Target, a bacterial pyridoxamine 5'-phosphate oxidase N-terminal domain-containing protein: MSNSQAIQAIENVLVTSKVGVLSTAYNNKPNSRYMVFYNDGLTLYTKTNIHSAKVKEIKDNPAAYVLLGYNDTTNRSFVEMEATIEIVTEQEVIDWLWETQDKSFFSSKEDPELCVLRVVPQSIKLMNDKSLDTPIKIDL

Starting design, a 68-residue minibinder: SNESREERLLRLARENLPKARALMHAMQRESDDPSRAEIERRLRELFPDNPDLVGYFADWILSFFALH

Predicted starting complex, target first:
Amino acid sequence: MSNSQAIQAIENVLVTSKVGVLSTAYNNKPNSRYMVFYNDGLTLYTKTNIHSAKVKEIKDNPAAYVLLGYNDTTNRSFVEMEATIEIVTEQEVIDWLWETQDKSFFSSKEDPELCVLRVVPQSIKLMNDKSLDTPIKIDL
Amino acid sequence: SNESREERLLRLARENLPKARALMHAMQRESDDPSRAEIERRLRELFPDNPDLVGYFADWILSFFALH
Repeated sequence: MSNSQAIQAIENVLVTSKVGVLSTAYNNKPNSRYMVFYNDGLTLYTKTNIHSAKVKEIKDNPAAYVLLGYNDTTNRSFVEMEATIEIVTEQEVIDWLWETQDKSFFSSKEDPELCVLRVVPQSIKLMNDKSLDTPIKIDL
Repeated sequence: SNESREERLLRLARENLPKARALMHAMQRESDDPSRAEIERRLRELFPDNPDLVGYFADWILSFFALH
């Protein structure tokens, strides 16, 4: 079994499952919520309001965890991702996300309320896969 | 024109989207977890004569807070 097969299976989960749990930590306490994710390879992107409480938490502690998948009726594989969160400043990335998502929530890609978050994986486990012998952990 | 009730609602929603969006973001600055009751109350203040539009934007704002 090769890393390329595991990575392909992980990417399939990321492509087919948009809604997942983002867990953050603030004052040594975990906090979790559902978010809509968009992938570029193994990296995830999401958006929120720059002044929200979750952005304040992330600025204080960028450590994060993502749980995503388990929602395909034919393959209930899922991903456990240890990550850090960055606030995206690159206009090229903001433009890309803007073209791939629902535009109704922000007035434009230059909306001052718009915060694009990058979820940078440090490790990913593929779980409960129909074909591969899981768990499989990929360190990045 | 022969605009249906649904077509009229969608047109009014499009026309009033900037107001509803401004409220949505103002509310997220205050809290990540506003109640449905508070969202509806604020929307009735913005759109006192259009309960269909209040309902439409309440669902839309809730969907934002659910996933953003």

The site comprised a target loop bearing Ser104, Phe105 and Phe106, the nearby Glu113, the stretch from Lys47 to Lys54, and strand residues including Val19 and Val36. In the starting binder, Arg21, Met24 and His25 of helix 1 and Trp60 and Phe64 of helix 3 gathered around that loop. Binder Gln28, Arg29, Asp32 and His68 met the Lys47 to Lys54 stretch, and binder Leu67 lay against the strands.

All structures were computed, and all effects on binding were predicted from them rather than measured. Each trial mutated the best design so far, called the parent sequence.

## Trial 1: K19R

The predicted outcome of K19R for target engagement was essentially no change. Neither lysine nor arginine at this helix 1 position made a persistent contact with the target, and the mutation was not kept.

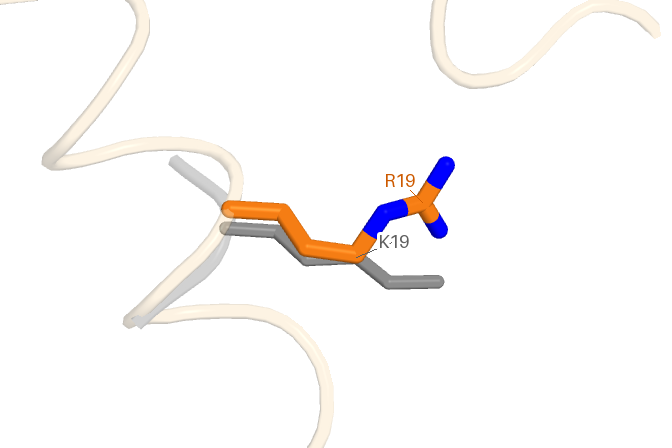
K19R, with the old side chain in gray and the new in orange; target residues, blue in close-ups, were too distant to draw. Here and below, any dashes link polar atoms that lie close in one sampled model; the description keeps to bonds found in a majority of the models.

## Trial 2: D32Q

For this binder, D32Q was modelled as binding-neutral. Asp32, in a binder loop, had formed a salt bridge with target Lys54 and a hydrogen bond to its backbone. Glutamine instead bonded to the backbone of target His51 and Ala53 and rested against Ser52 and Ala53. With contacts also gained and lost elsewhere, the two arrangements apparently balanced, and the parent sequence was retained.

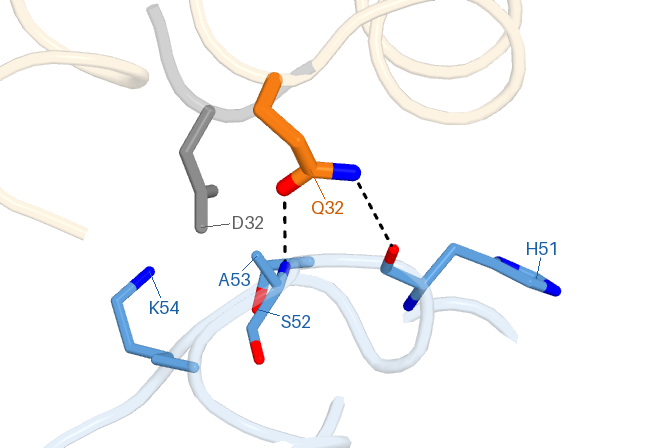
D32Q with target His51, Ser52, Ala53 and Lys54.

## Trial 3: L67V

For the L67V variant, predicted affinity held steady. At the end of helix 3, valine preserved leucine's packing against target Val19 and Val36 and exchanged Tyr34 for Met35. The main-chain hydrogen bond to target Val36, which involves no side-chain atoms, also survived. A smaller aliphatic residue seemed sufficient, but leucine stayed.

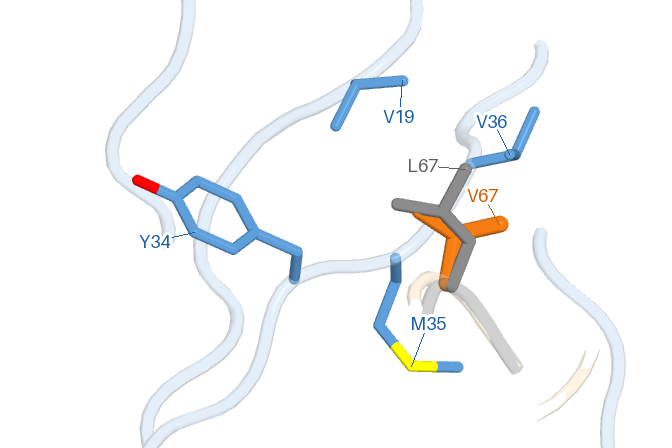
L67V with target Val19, Tyr34, Met35 and Val36.

## Trial 4: L62Q

L62Q left computed binding about as it was. This helix 3 position had no lasting contact with the target, whether hydrophobic or polar, and the mutation was set aside.

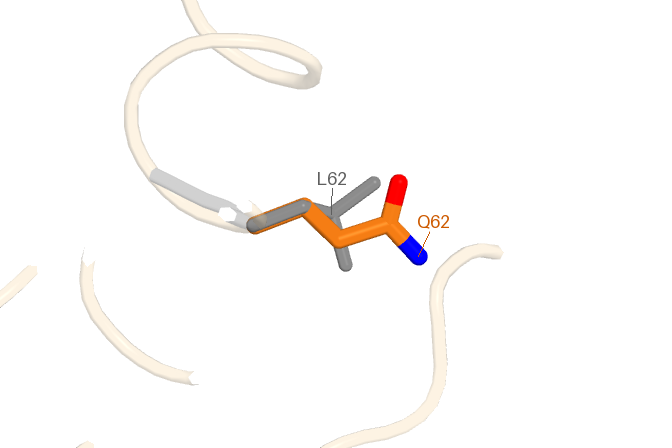
L62Q, with no target residue near enough to draw.

## Trial 5: Q28T

The predicted outcome of Q28T was an improvement. In helix 1, Gln28 had hydrogen-bonded to target Thr48 and the backbone of Asn49. The shorter threonine lost both bonds but still packed against target Asn49 and Ser52. Meanwhile, binder Asp32 gave up its links to target Lys54 and bonded to the Ala53 backbone. These changes did not readily explain the gain. The variant became the parent sequence.

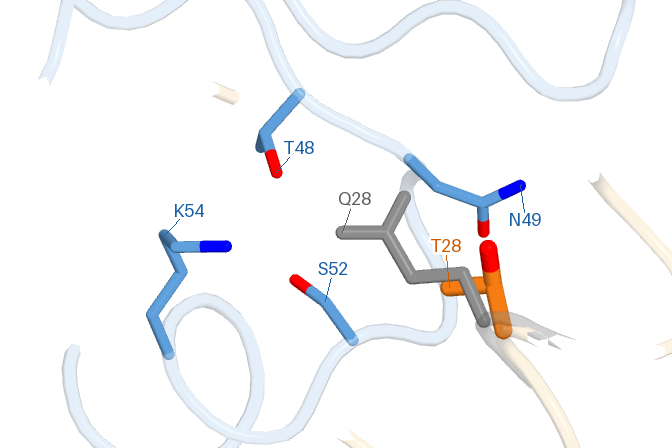
Q28T with target Thr48, Asn49, Ser52 and Lys54.

## Trial 6: R14E

R14E was binding-neutral in the prediction. It reversed a charge on helix 1, but neither side chain consistently reached the target, which probably accounted for the tolerance. Arginine was retained.

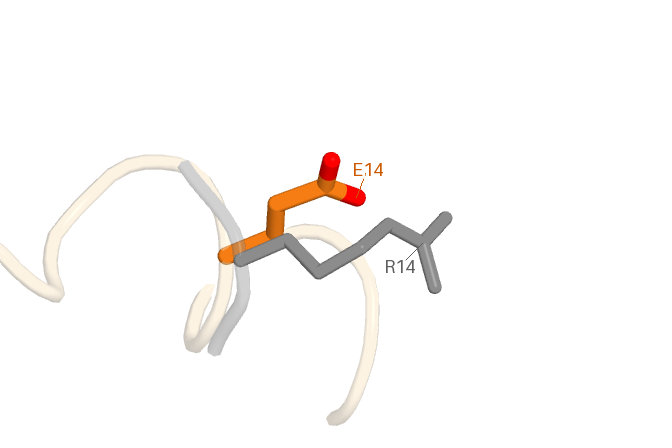
R14E, with no target residue within drawing distance.

## Trial 7: A66F

With A66F, modelled affinity remained about level. Ala66 of helix 3 only grazed target Tyr34, and the much larger phenylalanine did no more. Binder Leu17 gained packing against target Ser104 without evident benefit, and the parent sequence stood.

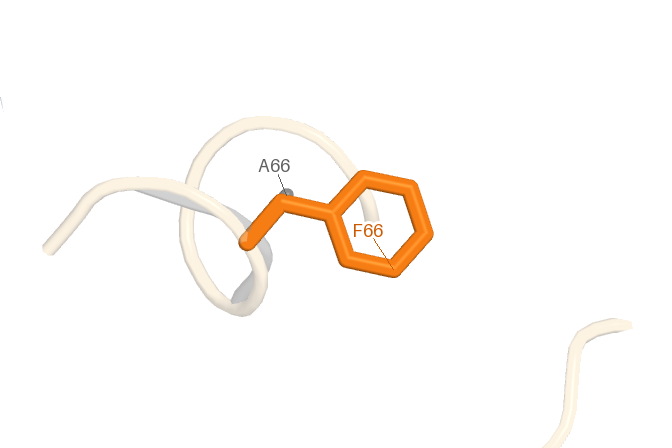
A66F, with no target residue close enough to be shown.

## Trial 8: R29K, F64S and L67M

Together, R29K, F64S and L67M greatly weakened predicted binding. In the parent sequence, binder Arg29 engaged target His51 and Glu113, binder Phe64 lay against target Phe105 and Phe106, and binder Leu67 against target Val19 and Val36. The variant could not be placed reliably on the target, so its contacts were unknown. Replacing an aromatic ring with a small polar serine was a plausible cause, although no mutation was isolated. All three were discarded.

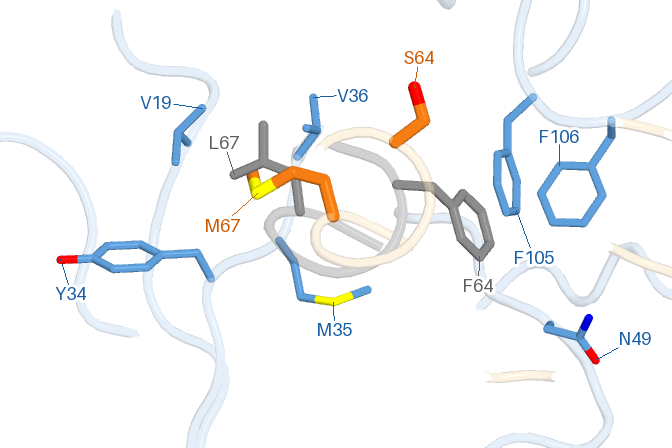
L67M and F64S with target Val19, Tyr34, Met35, Val36, Asn49, Phe105 and Phe106.

## Trial 9: S63G

The computed outcome of S63G was no appreciable change. Serine and glycine at this helix 3 position each merely brushed target Phe105, suggesting that the hydroxyl added little to the interface. The mutation was not carried forward.

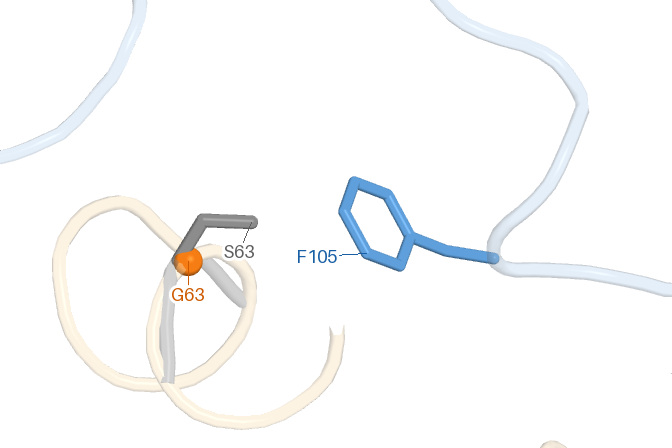
S63G beside target Phe105.

## Trial 10: R21H

For this binder, R21H was predicted to hinder binding severely. Arg21 of helix 1 had hydrogen-bonded to the backbone of target Ser104 while lying along Phe105, Phe106 and Ser107. Histidine bonded to the backbone of both Ser104 and Phe105, but packed only against Phe105. The extra hydrogen bond apparently could not replace the long arginine's coverage of the loop, and Arg21 was kept.

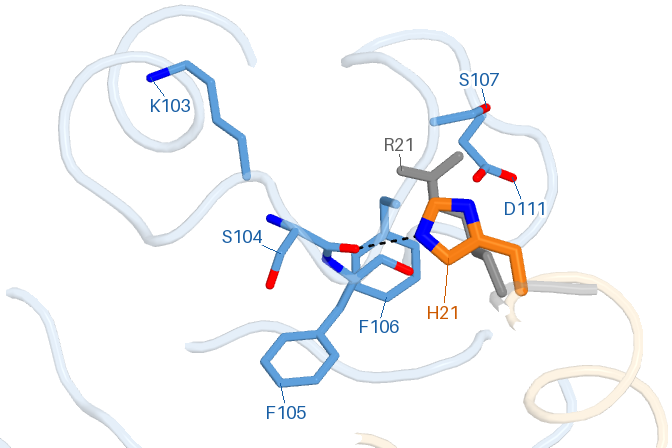
R21H with target Lys103 through Ser107 and Asp111.

## Trial 11: Y56H

For the Y56H variant, expected affinity held steady. Neither ring made a sustained contact with the target from this position in helix 3, and the parent sequence was unchanged.

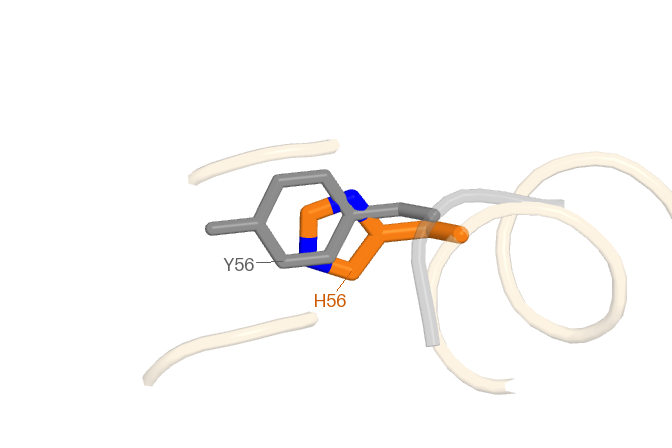
Y56H, with no target residue near enough to draw.

## Trial 12: L17F, R29N and H68F

The combination of L17F, R29N and H68F weakened modelled binding by a large margin. Binder position 17, in helix 1, stayed in marginal contact with target Ser104. Asparagine at 29 still rested on target His51, but lost arginine's hydrogen bond to it and the salt bridge to Glu113. At the binder's C-terminus, phenylalanine preserved the backbone bonds and added packing against target Val36, but could not reproduce histidine's hydrogen bond to target Lys47. The lost polar contacts may have been responsible, though the effects were not separated. The variant was dropped.

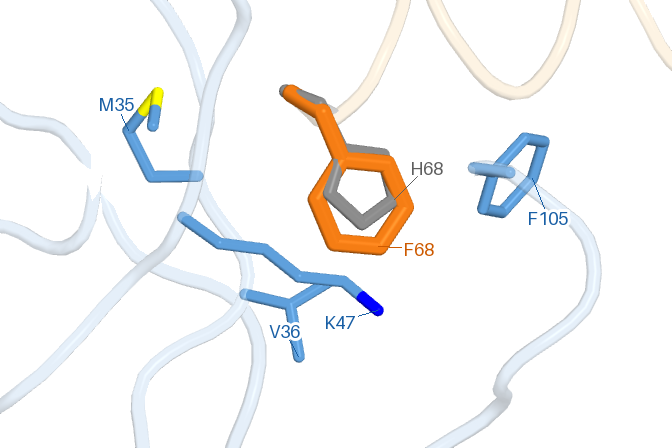
H68F with target Met35, Val36, Lys47 and Phe105.

## Trial 13: R21I

The predicted outcome of R21I for target engagement was a large loss. Isoleucine only skimmed target Ser104 through Ser107, and its side chain could not donate arginine's hydrogen bond to the Ser104 backbone. Binder His25 also lost its bond to target Asn49. Taken with R21H, this suggested that the position needed reach, which neither a polar ring nor a branched hydrophobe supplied. Arginine stayed.

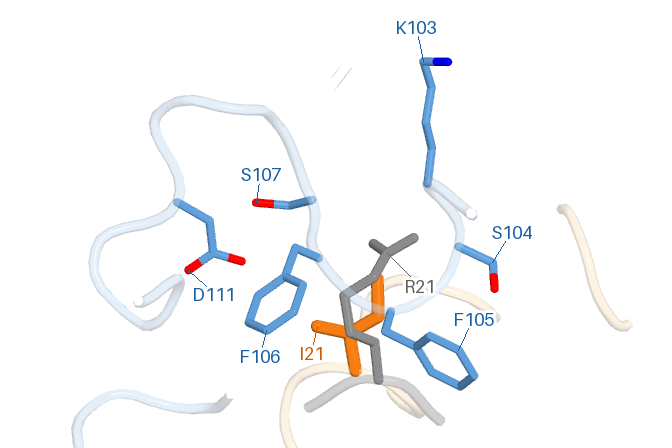
R21I with target Lys103 through Ser107 and Asp111.

## Trial 14: R21Q, H25Y and D32W

R21Q, H25Y and D32W were jointly predicted to hinder binding greatly. In the parent sequence, binder Arg21 lay along the target loop and binder Asp32 met target Ala53. Binder His25 hydrogen-bonded to target Asn49 and the Phe105 backbone while packing against Phe106 and Glu113. No dependable bound arrangement emerged for the variant. Losing Arg21 could have sufficed, given the single mutations there, so the effects of the bulkier residues at 25 and 32 remained unresolved. None was retained.

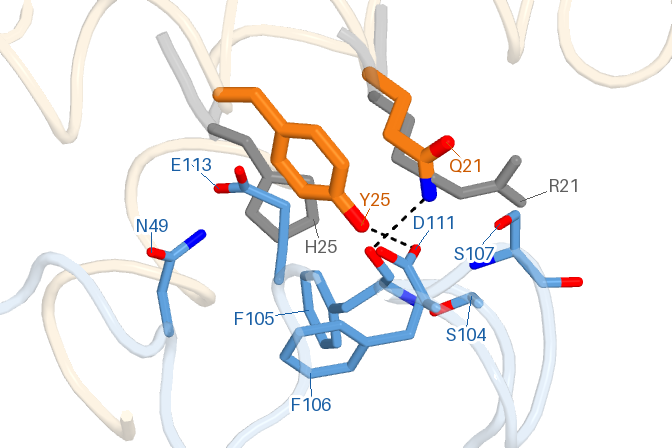
H25Y and R21Q with target Asn49, Ser104 through Ser107, Asp111 and Glu113.

## Trial 15: M24L, L62E and A66F

For the variant carrying M24L, L62E and A66F, predicted affinity improved. Leucine at 24, in helix 1, packed against target Phe105 as methionine had. In helix 3, Glu62 made no regular target contact and Phe66 only grazed target Tyr34. Elsewhere, binder Leu17 gained packing against target Ser104 and binder Phe64 against target Thr48, while binder His25 lost its bond to target Asn49.

The less flexible leucine may have offered Phe105 a firmer hydrophobic surface, and A66F alone had been neutral. However, neither M24L nor L62E was tested singly, so the gain could be assigned only to the group. All three entered the parent sequence.

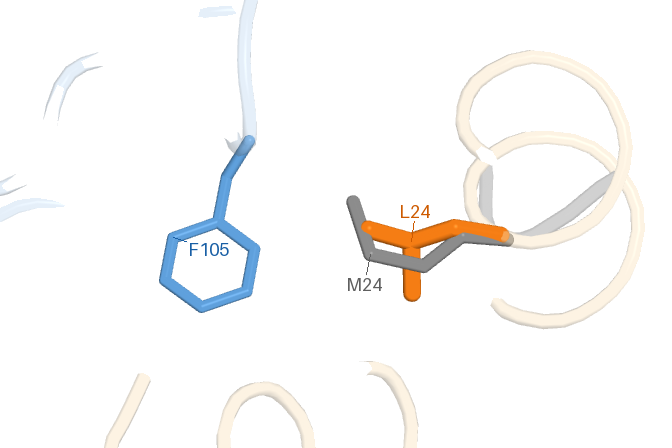
M24L beside target Phe105.

## Trial 16: Y56H

Repeated in the new parent sequence, Y56H left predicted binding much as it was. The helix 3 position again lacked a stable target contact with either residue, and tyrosine was kept.

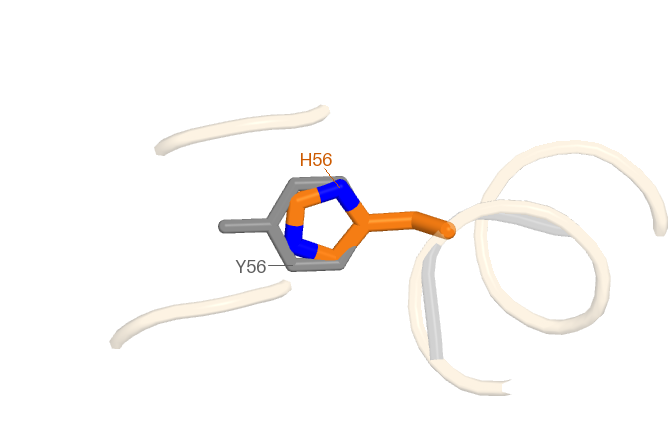
Y56H, with no target residue within drawing distance.

## Trial 17: T28Q

The computed outcome of T28Q, which restored the starting residue, was an improvement. In this parent sequence, binder Thr28 both packed against and hydrogen-bonded to target Asn49. Glutamine gave up the bond but extended the packing to target Ser52. Because the opposite exchange had been favored in trial 5, the preference appeared to depend on the mutations acquired since. Threonine had reached Ser52 then but no longer did, which may have given the longer side chain its advantage. The variant became the parent sequence.

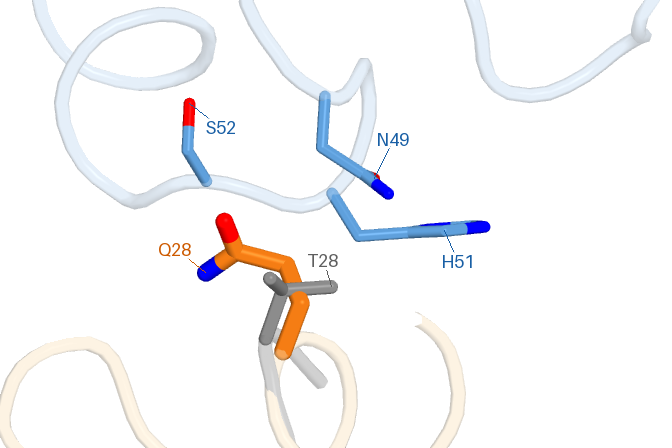
T28Q with target Asn49, His51 and Ser52.

## Trial 18: R29N

On its own, R29N was predicted to hinder binding. Arg29 of helix 1 had lain against target His51 and formed a salt bridge with Glu113. The short, neutral asparagine lost the bridge and scarcely reached His51, suggesting that length and positive charge suited this position. It may likewise have contributed to the larger loss in trial 12. Arginine was retained.

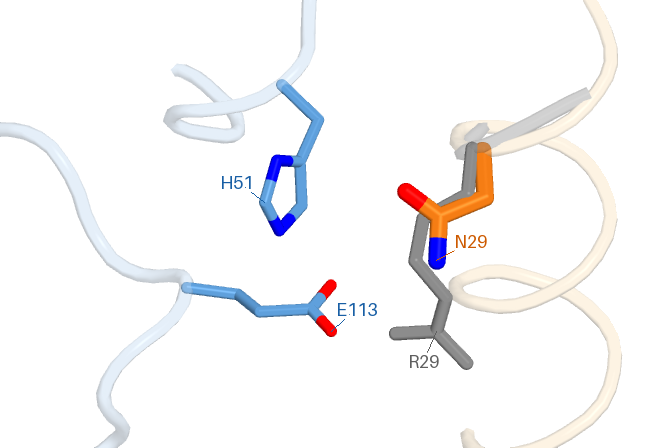
R29N with target His51 and Glu113.

## Trial 19: L24I, F64H and L67I

Together, L24I, F64H and L67I sharply weakened predicted binding. Binder Leu24 had contacted target Phe105, binder Phe64 had contacted target Thr48, Asn49, Phe105 and Phe106, and binder Leu67 had sat against target Val19 and Val36. The variant's placement was too uncertain to assign new contacts. A more polar ring at 64 could have disrupted the aromatic cluster, and β-branched isoleucine generally suits helices less well than leucine, although β-branched valine had been tolerated at 67. The causes were not separable, and the variant was discarded.

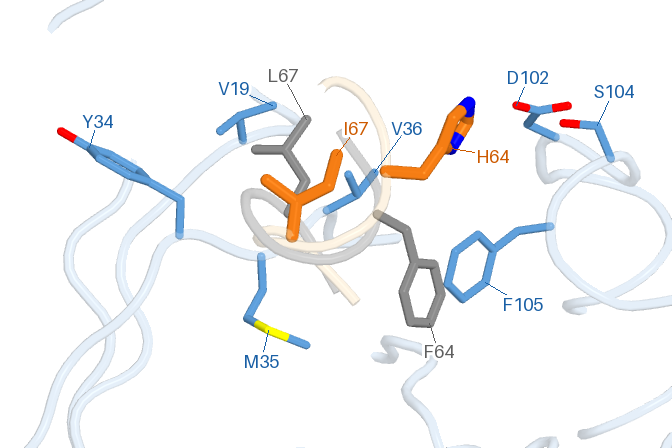
F64H and L67I with target Val19, Tyr34, Met35, Val36, Asp102, Ser104 and Phe105.

## Final design and target preferences

The best design overall was the variant from trial 17: SNESREERLLRLARENLPKARALLHAMQRESDDPSRAEIERRLRELFPDNPDLVGYFADWIESFFFLH

It differed from the start by M24L, L62E and A66F, position 28 having returned to glutamine. Its predicted binding was far better than that of the starting design, and its interface was modelled with confidence.

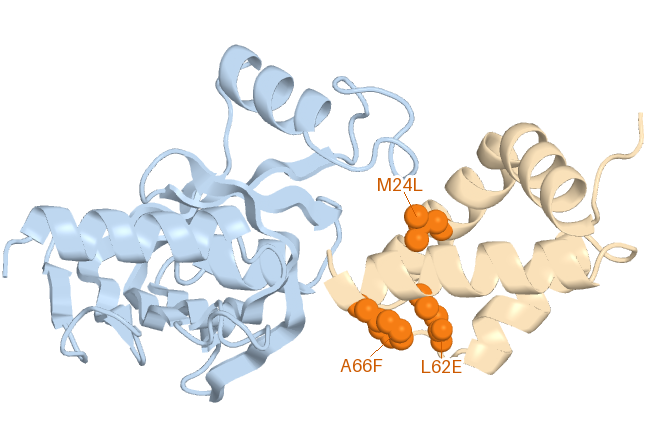
The final complex, with the target in pale blue, the binder in pale orange and side chains that differ from the start as orange spheres.

The predictions favored a binder that surrounded target Phe105 and Phe106 with hydrophobic surface while hydrogen-bonding to their loop. The clearest requirement was the long arginine at binder position 21. Around it, the best design placed an aliphatic Leu24, a hydrogen-bonding His25 and the aromatic Trp60 and Phe64. Positions 24, 25 and 64 were changed only in combinations, and Trp60 was never varied, so their individual needs were less certain.

Beyond that loop, the predictions favored a long cationic residue at binder position 29, spanning target His51 and Glu113, and accepted leucine or valine at 67 against the target strands. Binder His68 lay against target Lys47 and Phe105 but was not tested alone. Binder position 32 accepted aspartate or glutamine, and the choice between glutamine and threonine at 28 depended on the surrounding sequence. Single mutations with little or no target contact made no clear difference. The changes to avoid, as predicted, were shortening Arg21, replacing Arg29 with a short neutral residue and, more tentatively, putting a polar side chain in place of Phe64.